Biochemist: The target is a co-chaperone DjlA N-terminal domain-containing protein from Candidatus Sumerlaeota: MDNTTRKLVKLLQFTPDQIYHLFCLALCLTWADGAVSQKEGETLTRLGFGLGLSPEDIQALTENAESAIRETSLADVIAFSLASLKKSLTPEQMSGAKEILRFVAKSDREVPPNEKALLELIEELWKD

The starting binder is a nanobody, numbered sequentially along its chain: QVKLEESGGGSVQAGGSLRLSCAASGHISSIALMGWFRQVPGKEREGVARILTATGTTWYADSVRDRFTISQDNAKNTVYLQMNSLKLEDTAIYYCTLLQQSPDSPGEIVAVWGQGTQVTVSS

Where does it sit?

Structural biologist: On a mostly helical surface. Its CDRs cover the target's Asp76, Phe80 and Ala83, with CDR3 reaching Asp17, His21 and Asn64, while its framework meets Arg70 to Thr72. All structures and binding changes here are computed, not observed.

Biochemist: Take L33F/G107E. The binder's Leu33, in CDR1, rests against target Asp76, and Gly107, in CDR3, grazes Asp17, Tyr20, Leu61 and Asn64. Stronger or weaker than the start?

Structural biologist: Much weaker, by prediction, with no reliable docking. Added bulk or a carboxylate near Asp17 could be responsible.

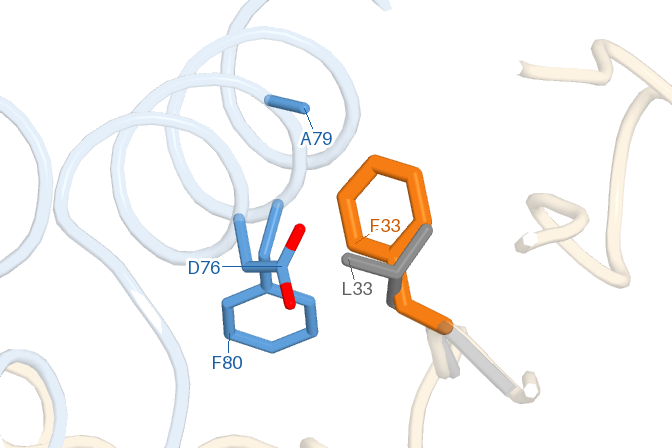
L33F overlaid on the starting pose by Asp76, Ala79 and Phe80, with the old side chain gray, the new orange and target residues blue. Each close-up shows one of several predicted models, with close polar atoms joined by dashes; some don't hold up in repeat predictions, and the text doesn't count them.

Biochemist: In CDR2, Arg50 forms a salt bridge with target Asp76; in CDR3, Gln101 hydrogen-bonds to Asp17 and His21. Does R50K/Q101N count as a gain?

Structural biologist: Yes, it gains predicted binding and becomes the incumbent. Lys50 keeps the bridge, while Asn101 keeps the His21 bond, gives up Asp17 and meets Phe80. The binder's Arg45 adds a hydrogen bond to Thr72's backbone. The shorter amide may fit better, though neither replacement is isolated.

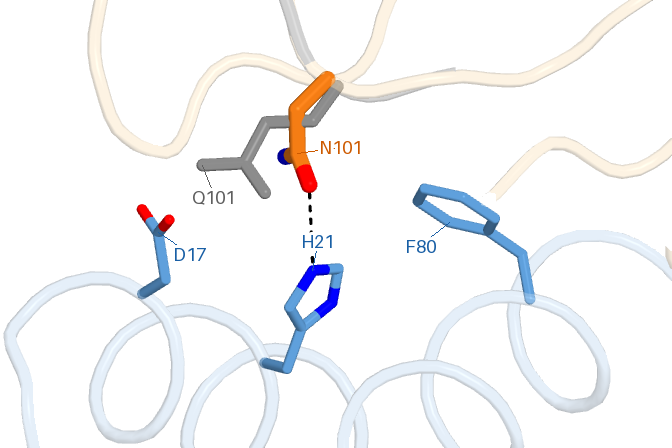
Q101N with target Asp17, His21 and Phe80.

Biochemist: The binder's Leu33 and Lys50 both contact Asp76. Does L33R/K50H retain less affinity than the incumbent?

Structural biologist: Yes, far less is predicted, and the placement is uncertain. Histidine is short and mostly neutral, so it probably loses the bridge, and an arginine nearby apparently cannot compensate.

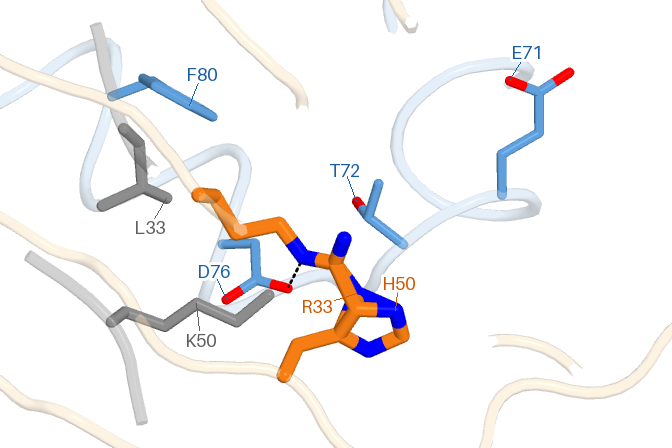
L33R/K50H with target Glu71, Thr72, Asp76 and Phe80.

Biochemist: What would you expect from L33Y/P106E? Leu33 lies on Asp76, and CDR3's Pro106 just brushes target Tyr20.

Structural biologist: Expect much weaker binding. Tyr33 reaches Asp76, Ala79 and Phe80, and Glu106 meets Pro16. The binder's Ile109 gains His21, but its Trp59 loses Ala79. The ring may displace that tryptophan, or the loop may miss its rigid proline.

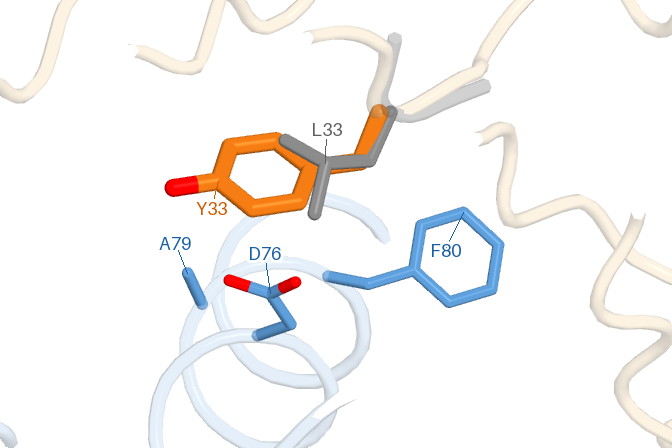
L33Y with target Asp76, Ala79 and Phe80.

Biochemist: CDR3's Leu99 nestles against target Thr72, Asp76, Val77 and Phe80, and Asn101 touches His21 and Phe80. Which way does binding move with L99V/N101E?

Structural biologist: Downward, in the prediction. Val99 reaches only Phe80, and Glu101 puts negative charge beside Asp17. Lost packing and repulsion plausibly outweigh a new contact between the binder's Ile31 and Ala83.

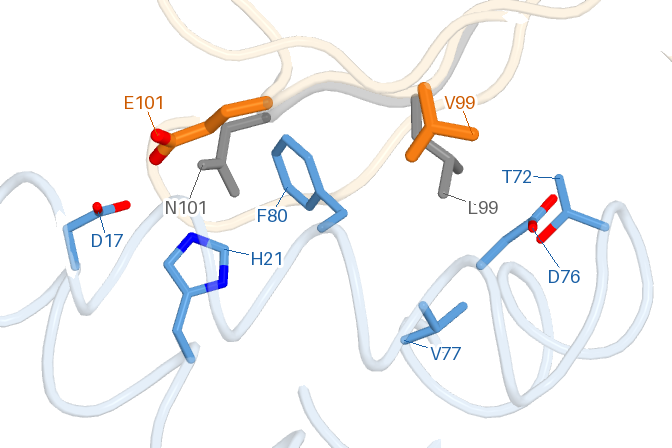
L99V/N101E with target Asp17, His21, Thr72, Asp76, Val77 and Phe80.

Biochemist: Imagine changing only the lysine that bridges to Asp76, with K50N. How does affinity compare?

Structural biologist: Predicted affinity is far lower, and no convincing complex forms. This single replacement suggests that the target's aspartate needs a long, positively charged partner.

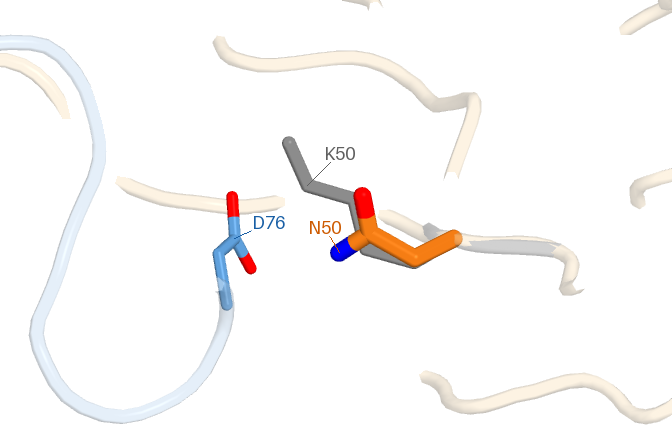
K50N overlaid on the incumbent's pose by target Asp76.

Biochemist: CDR1's Ala32 hardly touches target Phe80. Is A32L a stronger binder or a weaker one?

Structural biologist: A far weaker one, the prediction says, with no dependable pose. There is probably too little room for leucine, so light contact need not mean a cavity to fill.

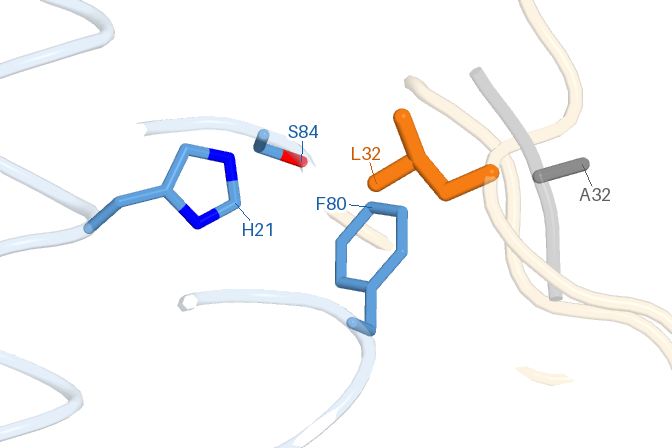
A32L overlaid on the incumbent's pose by target His21, Phe80 and Ser84.

Biochemist: Would L33H/G107H gain binding? Leu33 sits on Asp76, and Gly107 skims the target around Asp17 and Tyr20.

Structural biologist: No, it loses predicted binding, and the nanobody docks differently. His33 now grazes Asp17, and His107 grazes Phe80. Perhaps the original arrangement cannot accommodate one or both rings.

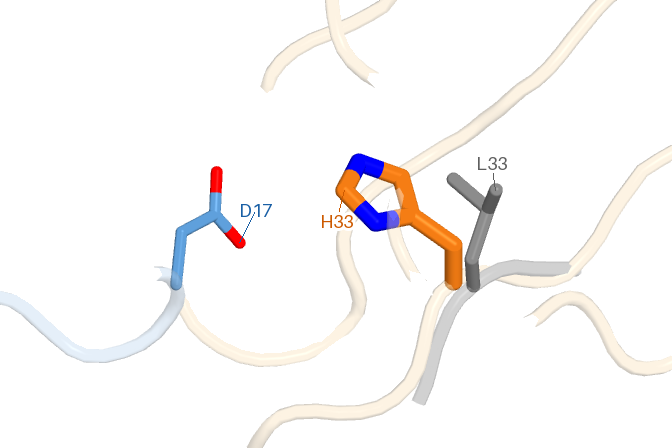
L33H by target Asp17, with the old binder overlaid on the mutant's pose.

Biochemist: CDR2's Leu52 covers target Ala83, and Pro106 brushes Tyr20. Is affinity reduced with L52Q/P106V?

Structural biologist: Yes, sharply in the model, which cannot place this mutant with confidence. Polar glutamine may suit alanine's methyl group poorly, or losing proline may loosen CDR3.

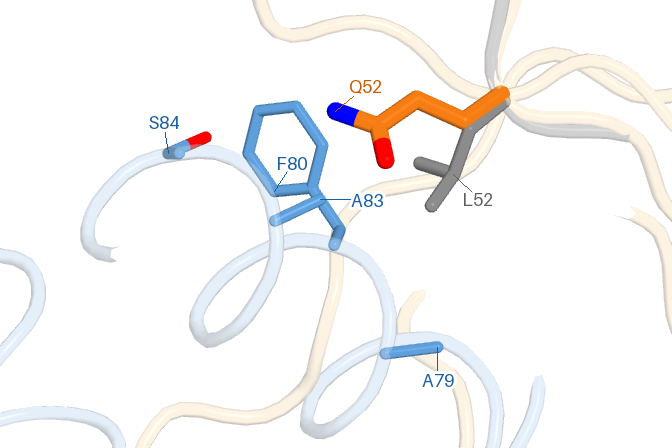
L52Q overlaid on the incumbent's pose by target Ala79, Phe80, Ala83 and Ser84.

Biochemist: And what should we expect of K50R/L52I, at the binder's contacts with Asp76 and Ala83?

Structural biologist: Expect roughly unchanged binding, so the incumbent stays. Arg50 makes the bridge and Ile52 covers Ala83. Keeping the charge and the hydrophobic contact seems sufficient.

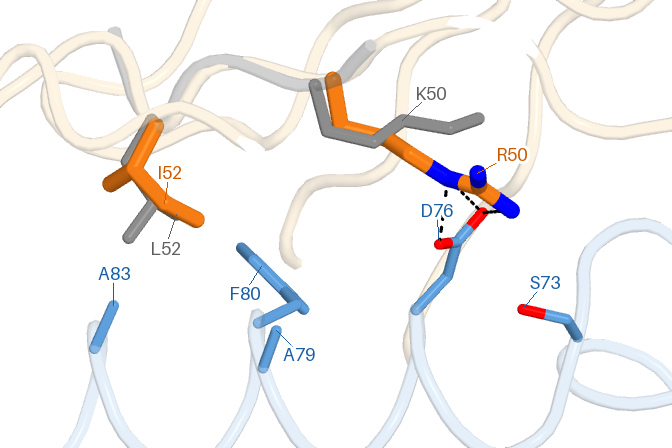
K50R/L52I with target Ser73, Asp76, Ala79, Phe80 and Ala83.

Biochemist: Suppose the incumbent acquires L33G/G107S, changing the leucine on Asp76 and the glycine near Asp17. Where does binding go?

Structural biologist: Steeply down, by prediction, with no trustworthy pose. Glycine removes Leu33's packing, and serine may restrict a turn at 107. Their effects cannot be separated.

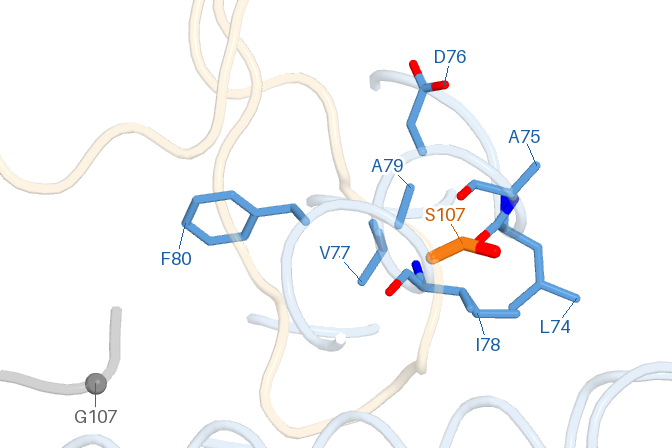
G107S overlaid on the incumbent's pose, with target residues Leu74 through Phe80.

Biochemist: CDR1's Ile31 lies against target Phe80, Ser84 and Lys87, and Lys50 pairs with Asp76. How would I31P/K50A compare?

Structural biologist: Its computed affinity is much lower, and the docking is unresolved. Losing the salt bridge could be enough, judging from K50N, so proline's own effect is unknown.

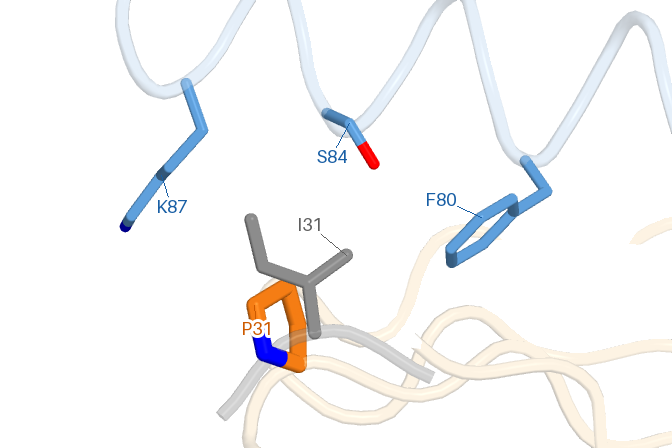
I31P overlaid on the incumbent's pose by target Phe80, Ser84 and Lys87.

Biochemist: Ala32 grazes Phe80, and CDR3's Glu108 leans on target Asn64. Is A32S/E108S stronger or weaker?

Structural biologist: Stronger in the prediction, making it the incumbent. Ser32 still grazes Phe80, and Ser108 lightly touches Asp17, Tyr20 and Asn64. The binder's Gly107 backbone now hydrogen-bonds to Asp17, Asn101 packs against Asp17, and Ile109 meets Tyr20, although Ile31 and Asn101 lose Phe80. Removing a carboxylate may let CDR3 settle nearer Asp17, but Ser32 could contribute too.

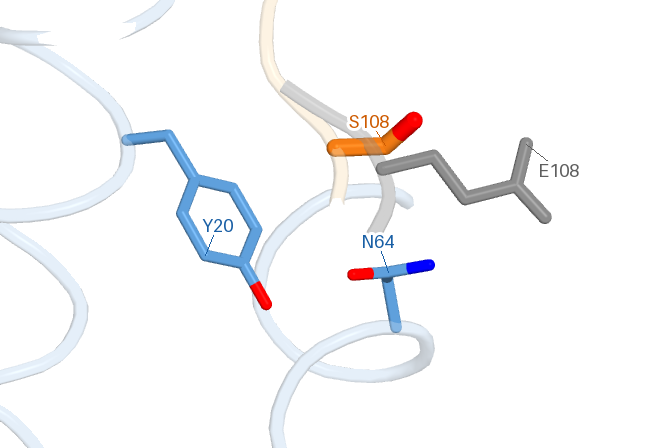
E108S with target Tyr20 and Asn64.

Biochemist: Back to Leu99, among the target's Thr72, Asp76, Val77 and Phe80. Is L99Y a gain?

Structural biologist: No, it loses predicted binding heavily and finds no credible pose. Tyrosine is probably too large for a pocket that valine seemed to underfill.

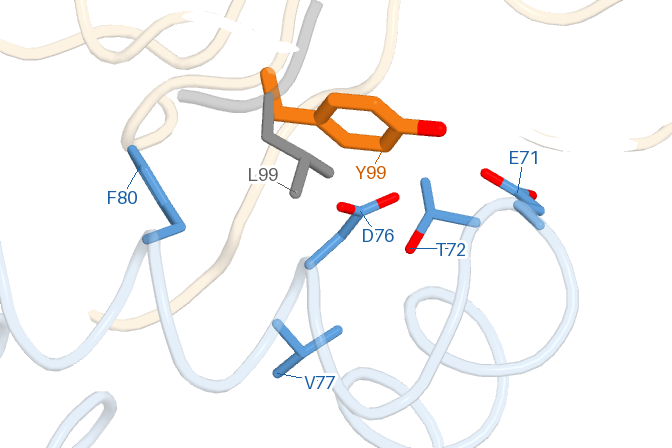
L99Y overlaid on the incumbent's pose by target Glu71, Thr72, Asp76, Val77 and Phe80.

Biochemist: The incumbent's Ile31 now packs only against target Lys87. Does I31L retain less affinity?

Structural biologist: No, it is predicted to hold more, and it is carried forward. Leu31 touches Phe80, Ala83, Ser84 and Lys87, and the binder's Asn101 regains Phe80. Branching farther from the backbone seems to spread the side chain better across this helix.

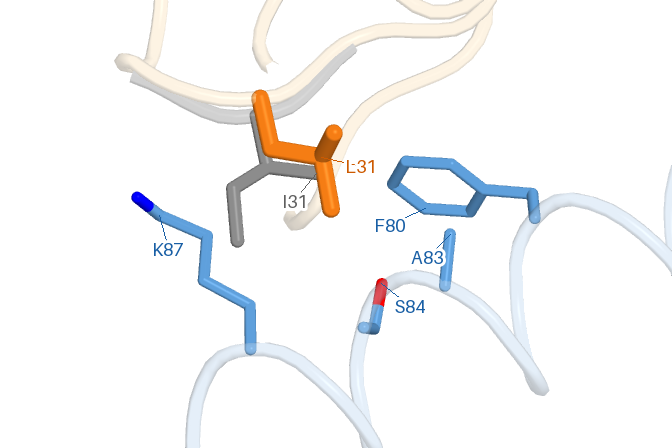
I31L with target Phe80, Ala83, Ser84 and Lys87.

Biochemist: Which design is best overall?

Structural biologist: The one carrying I31L/A32S/R50K/Q101N/E108S, which has a confidently modelled interface and far better predicted binding than the start: QVKLEESGGGSVQAGGSLRLSCAASGHISSLSLMGWFRQVPGKEREGVAKILTATGTTWYADSVRDRFTISQDNAKNTVYLQMNSLKLEDTAIYYCTLLQNSPDSPGSIVAVWGQGTQVTVSS

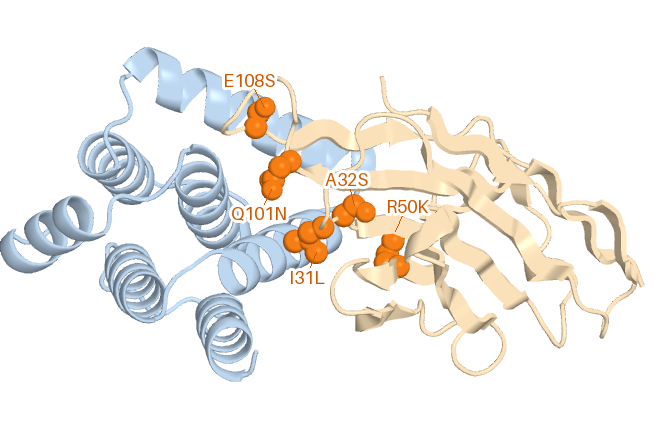
The final complex, with the target pale blue, the binder pale orange and side chains that differ from the start as orange spheres.

Biochemist: So what does this target want?

Structural biologist: The predictions favor lysine or arginine at binder position 50 to pair with target Asp76, and medium aliphatic side chains along the Phe80 helix: leucine at 31 and 99, and leucine or isoleucine at 52. Leu33 is worth keeping, though it never changes alone. Position 32 should stay small.

Near the target's Asp17 and His21, they favor neutral, compact CDR3 residues: Asn101, Gly107 and Ser108, with Pro106 retained. The binder's Phe37, Arg45, Trp59, Ile109, Ala111 and Trp113 also carry the interface but are never varied. The predictions argue against losing the charge at 50, adding bulk at 32 or 99 and, more tentatively, placing acidic side chains near Asp17.